# Mutating a minibinder against the Yersinia ruckeri alkaline proteinase inhibitor

The target was the alkaline proteinase inhibitor of Yersinia ruckeri: SSLVLPKVGDLSGQWQLQLNVSGAKICDIELKNTPITPDLIWHASGDTDCLSQLLGSAPQGWRPTPDGIMLTDETGSAVAFFERAQNGYENTLPDDAGVIVLRRVQE

The starting minibinder was: PRGLRRRLSPEEFKREAKRIAKEFRRRIEPRDIDLYYALERAKLFYEKAGDLDGLDDIVDAMLDILEAQ

Predicted structure:
Amino acid sequence: SSLVLPKVGDLSGQWQLQLNVSGAKICDIELKNTPITPDLIWHASGDTDCLSQLLGSAPQGWRPTPDGIMLTDETGSAVAFFERAQNGYENTLPDDAGVIVLRRVQE
Amino acid sequence: PRGLRRRLSPEEFKREAKRIAKEFRRRIEPRDIDLYYALERAKLFYEKAGDLDGLDDIVDAMLDILEAQ
């Protein structure tokens, strides 16, 4: 469990999701350092209506992966995957529907 | 192969793949959870690429694993 905690601590905090088009709505999401299940998934919360509209469902959990961040429901089922990219994390949508960017809130 | 890709339209197949992935998550043993997320990432890669053959391979792998449990 200790090998996972530093990575979770590095990624926890306040984030924003936005489709990468002009004028797109910004959805706030917090990736928490509090587990839902023992060392498998962690709590996520945020603007439920905004997140549901953007992602198809509002995530309630998250976990790090070797190359990104997986947002999940409360049971750990995948909702959306965000791959590490130059300016944050990205979820490229199929059929040229755009790219959703997951980015830290500016401090 | 189970033939789902050949018997379903592309859109029906994509929807069925999502249902199977949720069932896989529900039924896989906790010690295999990293395998679930690896398969989900591969599934997402093939979905983004529009590669229904690759998606079918991932679905078959999920079902094969459940049958072996």
């Amino acid at each position: 469990s200790s090998l996972v905690l530093p990575k979770v601590g590095d990624l926890s905090g306040q984030w924003q999701l936005q489709l990468n088009v002009s004028g797109a709505k910004i959805c706030d999401i917090e990736l928490k350092n509090t587990p839902i299940t023992p060392d498998l998934i962690w709590h996520a919360s945020g603007d439920t209506d905004c997140l549901s509209q953007l992602l198809g469902s509002a995530p309630q959990g998250w976990r790090p992966t070797p190359d990104g961040i997986m947002l999940t429901d409360e049971t750990g089922s995948a909702v959306a995957f965000f791959e590490r990219a130059q300016n944050g994390y990205e979820n490229t949508l199929p059929d040229d529907a755009g790219v959703i960017v997951l980015r830290r809130v500016q401090e | 192969p189970r033939g789902l890709r050949r018997r379903l339209s592309p859109e029906e197949f994509k929807r069925e793949a999502k249902r199977i992935a949720k069932e896989f998550r529900r039924r896989i043993e906790p010690r295999d959870i990293d395998l679930y997320y690896a398969l989900e990432r591969a599934k997402l890669f093939y979905e983004k690429a529009g590669d229904l053959d690759g998606l079918d391979d991932i679905v078959d792998a999920m079902l094969d694993i459940l049958e072996a449990q």

All structures and mutation effects came from computation, not from experiment.

## The binder's helices and the target's loop around G76

The first mutant, E47Y, was predicted to be strongly detrimental. The binder's E47, in helix 2, had no stable contact with the target, yet a tyrosine there left no reliable binding mode. The contacts did not explain this, and the starting design was kept.

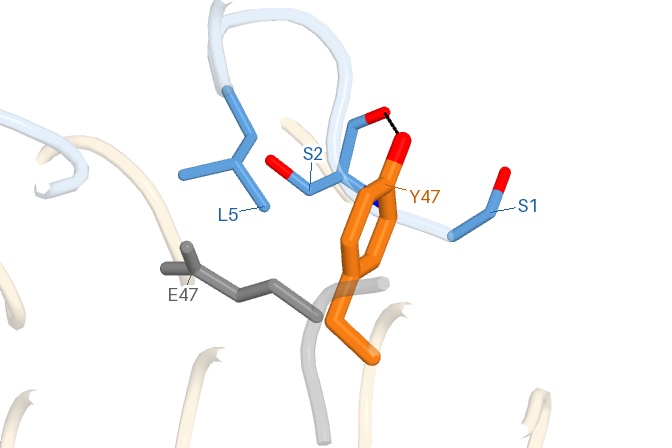
E47Y near target S1, S2 and L5 (blue), with the old side chain gray, the new one orange and the old binder overlaid on the new pose. The close-ups each come from a single predicted structure, whose polar contacts are dashed; the text counts only contacts that most of the models share.

When R25L and R31E were introduced together, predicted binding improved. In helix 1, R25 had hydrogen-bonded to the backbone of target T75 and rested against G76 and S77, whereas leucine touched only G76. Binder loop position 31 made no lasting contact in either form. The binder's Y36 lost its hydrogen bond to the backbone of target A78, but its K22 now met target S77, and its L44 met target A78 and V79. The added packing may have outweighed the lost bonds. Both mutations were carried forward.

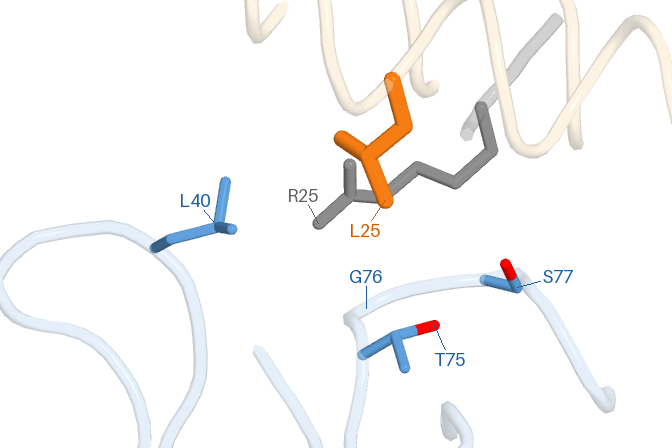
R25L beside target L40, T75, G76 and S77.

With D34E, the binder was predicted to hold the target far less firmly. Its D34 had formed a salt bridge with target R63, and the mutant could not be placed with confidence. Glutamate keeps the charge but adds a methylene group, so reach and geometry probably mattered here.

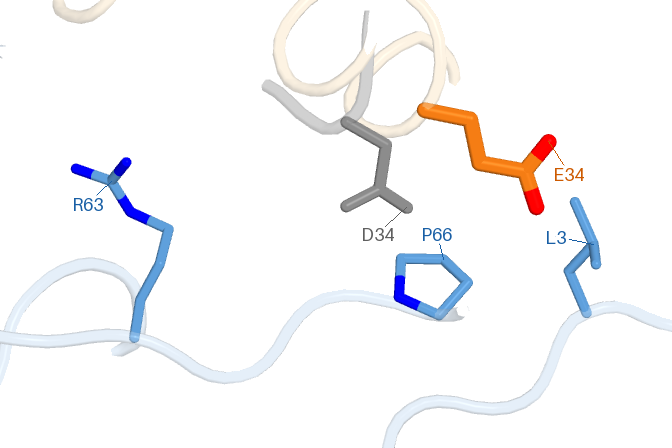
D34E with target L3, R63 and P66.

The L25H mutant was expected to lose much of its affinity. The binder's leucine had lain against target G76, while histidine gave no dependable complex. Glycine leaves its backbone exposed, and a rigid, polar ring may have covered that surface poorly.

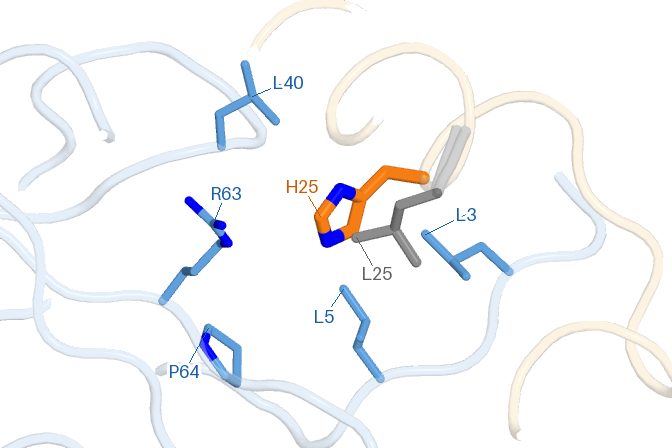
L25H with target L3, L5, L40, R63 and P64, the old binder overlaid on the new pose.

The computed verdict on L25R was also strongly unfavorable. Arginine regained its hydrogen bond to target T75, binder Y36 regained its bond to target A78, and binder Y37 pressed against target G76. However, the binder's K22 lost both a salt bridge with target D73 and its contact with S77, and its L44 left target A78. Because E31 remained in the binder, this reversal isolated the benefit of leucine over arginine, despite the hydrogen bonds it cost. L25 stayed.

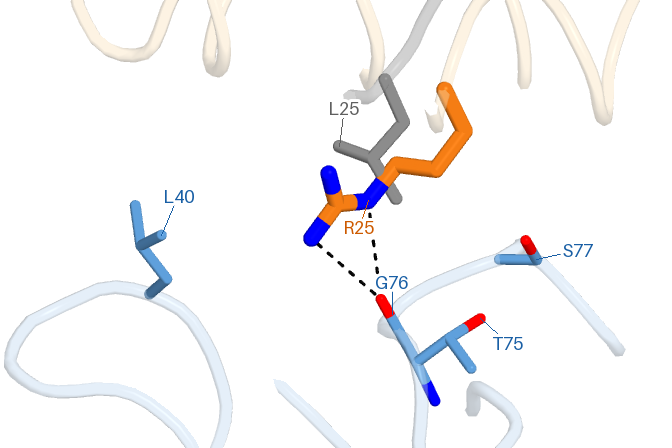
L25R beside target L40, T75, G76 and S77.

## Along the binding face of helix 2

When R41M was introduced into the best design so far, modelled binding declined sharply. The binder's R41 had lain against target D67 and F81 and formed salt bridges with D67 and E83. Methionine yielded no credible complex, presumably because it could offer packing but no charge to pair with those acids.

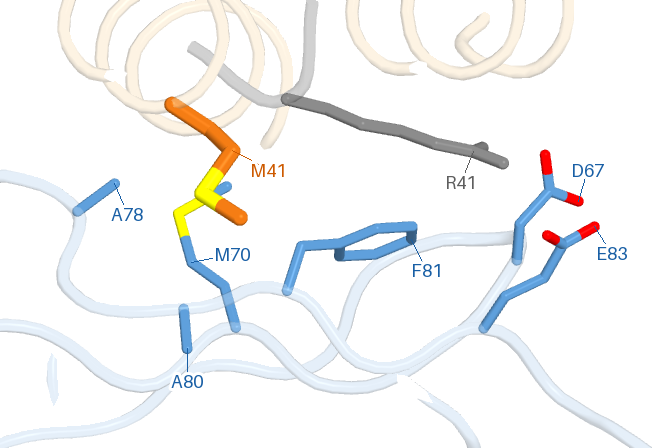
R41M among target D67, M70, F81 and E83.

With L25Q and I33F, the binder's predicted grip was much weaker, and its placement became uncertain. Its L25 had contacted target G76, and its I33 target L40. Added polarity at the first site or added bulk at the second could have been responsible.

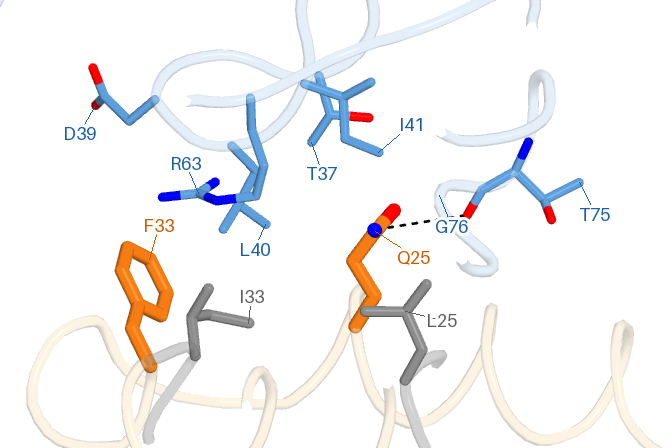
L25Q and I33F with target L40, I41, R63, T75 and G76.

The Y37M mutant suffered a large loss of predicted affinity. The binder's tyrosine had rested on target R63 and M70 while hydrogen-bonding to the backbone of G76. Flexible methionine has neither the ring nor the hydroxyl, which may be why no clear binding mode emerged.

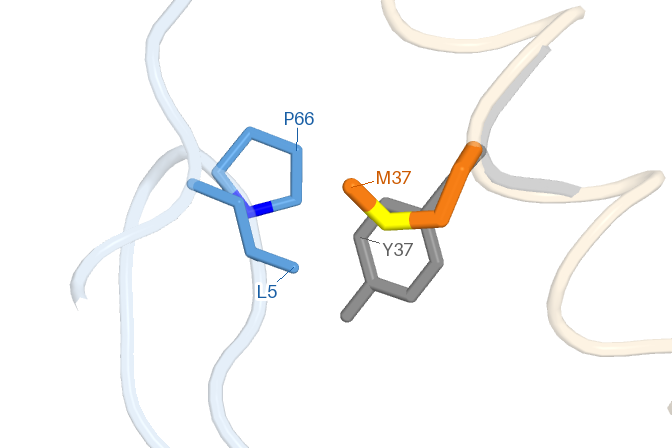
Y37M with target L5 and P66, the old binder overlaid on the new pose.

K48W was judged highly detrimental in the model. Farther along helix 2, K48 had leaned on target P94, and tryptophan left the binder without a reliable position. Although aromatic rings often stack well on proline, this one may have been too bulky.

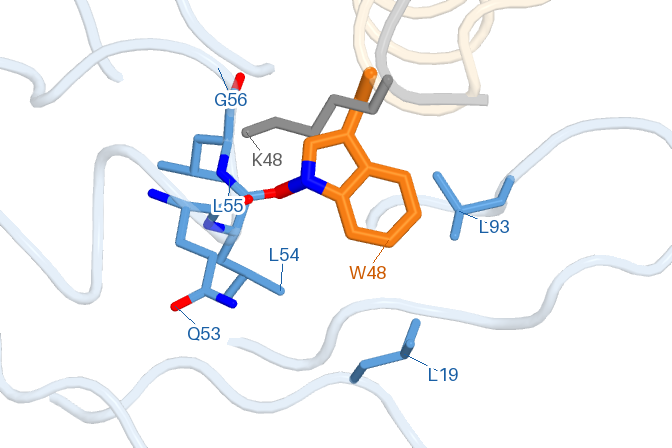
K48W with target L54, L55 and L93, the old binder overlaid on the new pose.

When K22A and K48R were introduced, predicted binding held about steady. The binder's R48 kept the contact with target P94, while its A22 gave up the salt bridge to target D73 and only grazed S77. That bridge therefore seemed dispensable, unless the two mutations offset each other. Neither was kept.

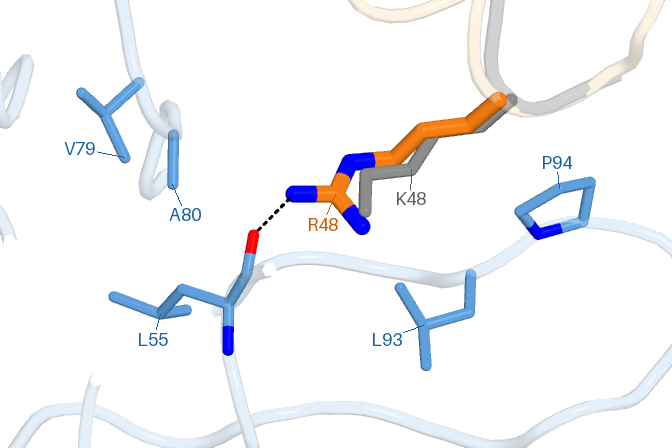
K48R near target V79, A80, L93 and P94.

## The target's R63 patch and the interface rim

With Y37T and A49V, the modelled binder held the target far more weakly and found no convincing orientation. Threonine was probably too short to replace the tyrosine's contacts with target R63, M70 and G76. The binder's A49 had only brushed target P94, but valine might have crowded that spot, so neither mutation could be blamed alone.

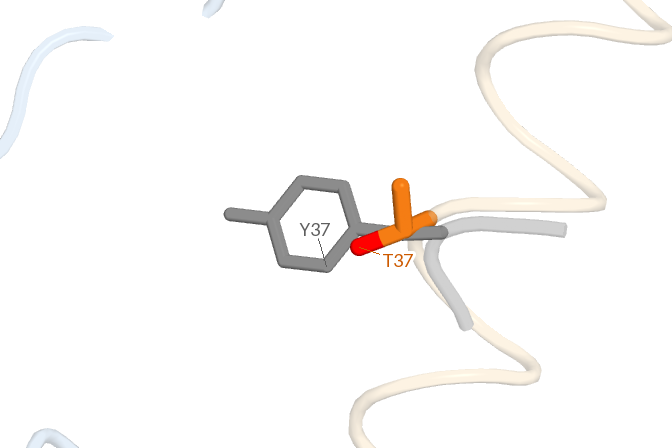
Y37T, with the old binder overlaid on the new pose and no target residue close enough to draw.

The mutant combining Y37I and F45R gained predicted affinity. Isoleucine kept the contact with target R63 and exchanged M70 and the G76 hydrogen bond for packing against T65. Binder position 45 had no steady partner before or after. The whole binder shifted: its L25 reached target S77, its I28 and Y36 replaced I33 against target L40, and its K22 left target D73 and S77. A branched hydrophobic side chain may have favored this new fit, though the share due to F45R was unknown. This became the best design so far.

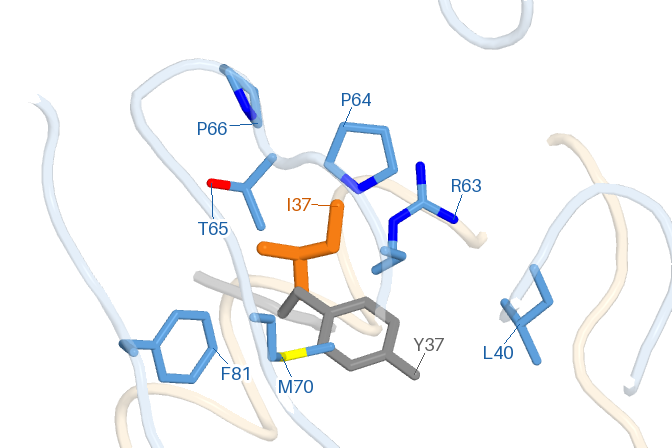
Y37I among target L40, R63, T65 and M70.

K22Q was computed to be slightly beneficial and was retained. After the shift, the binder's K22 had merely skimmed target T75, and glutamine made no persistent contact. The contacts offered no clear reason for the small gain.

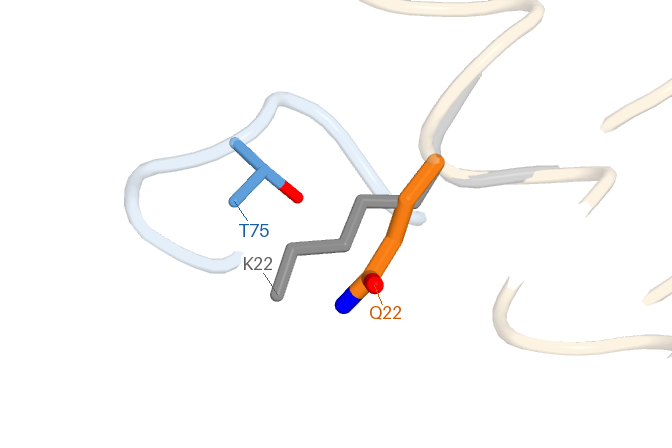
K22Q near target T75.

## The middle of helix 2 and an outlying loop

When E40Y was introduced, predicted binding fell steeply. The binder's E40 had fitted against target M70 and S77 and hydrogen-bonded to the backbone of A78. Tyrosine gave no trustworthy complex, suggesting that its large ring could not fit that space and preserve the bond.

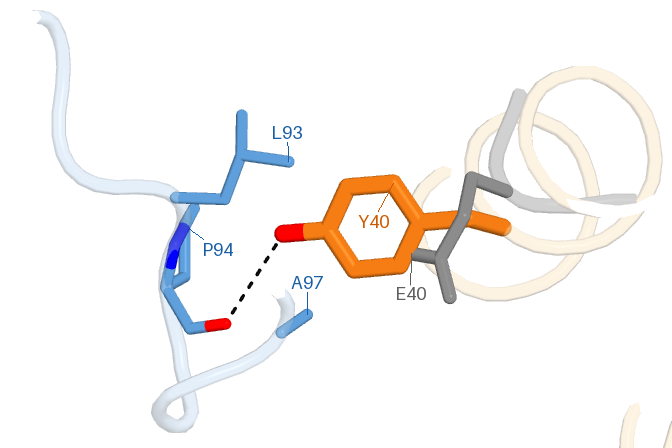
E40Y with target L93, P94 and A97, the old binder overlaid on the new pose.

With I37E, the binder was expected to hold on far less firmly. Its isoleucine had packed against target R63 and T65, and glutamate left the binding mode unresolved. An acid beside arginine might look attractive, but this site seemed to need nonpolar packing more than an opposite charge.

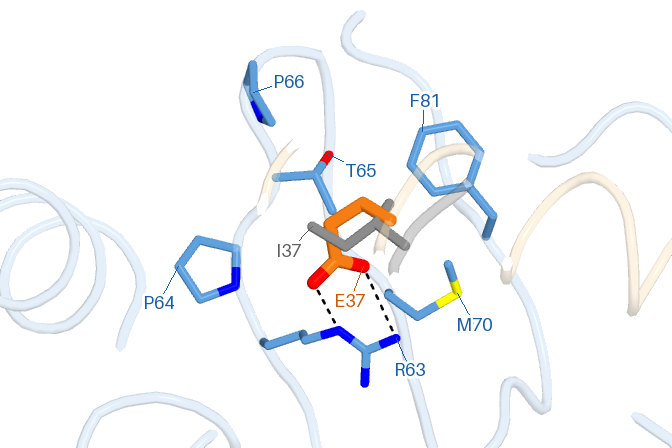
I37E among target R63, T65, M70 and F81.

The R7Y mutant gained a little predicted affinity and was kept. Neither residue at this binder loop position contacted the target consistently, so the contacts left the gain unexplained.

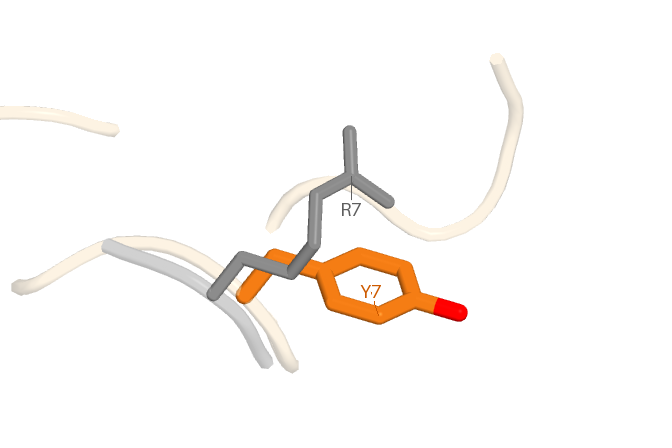
R7Y, with no target residue close enough to draw.

## The interface as a whole

The best design overall carried R7Y, K22Q, R25L, R31E, Y37I and F45R. Its interface was modelled with confidence, and it was predicted to bind far better than the starting design.

Its sequence was: PRGLRRYLSPEEFKREAKRIAQEFLRRIEPEDIDLYIALERAKLRYEKAGDLDGLDDIVDAMLDILEAQ

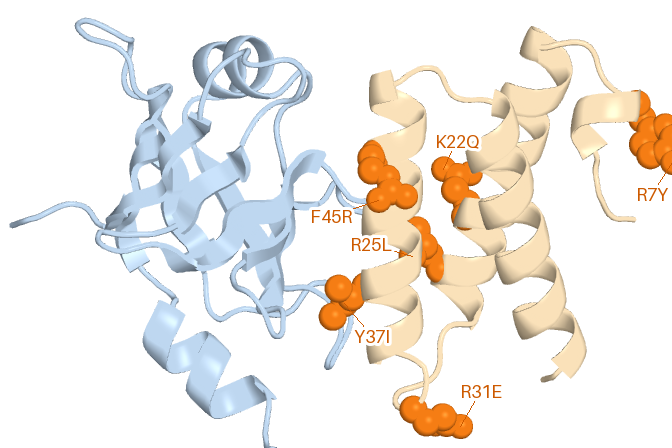
The final complex, with the target pale blue, the binder pale orange and side chains that differ from the start as orange spheres.

The predictions favored an interface carried mainly by helix 2, with two charged anchors. Arginine at binder position 41 paired with target D67 and E83 and lay against F81. Glutamate at binder position 40 bonded to the backbone of target A78. Around them, the binder's L44 covered target A78, V79 and F81, its Y36 met target L40, M70 and G76, its I28 touched target L40, and its K43 hydrogen-bonded to target S77. Those supporting positions were never mutated.

At binder position 25, the predictions preferred leucine against the target's T75–S77 loop over arginine or histidine. At binder position 37, they favored isoleucine, introduced alongside R45, against target R63 and T65. Tyrosine had served there in the earlier pose, but methionine and glutamate fared badly, suggesting that shape mattered as well as hydrophobicity. Elsewhere in the binder, the predictions argued against lengthening D34, removing the charge of R41, or placing large aromatic side chains at positions 40, 47 and 48.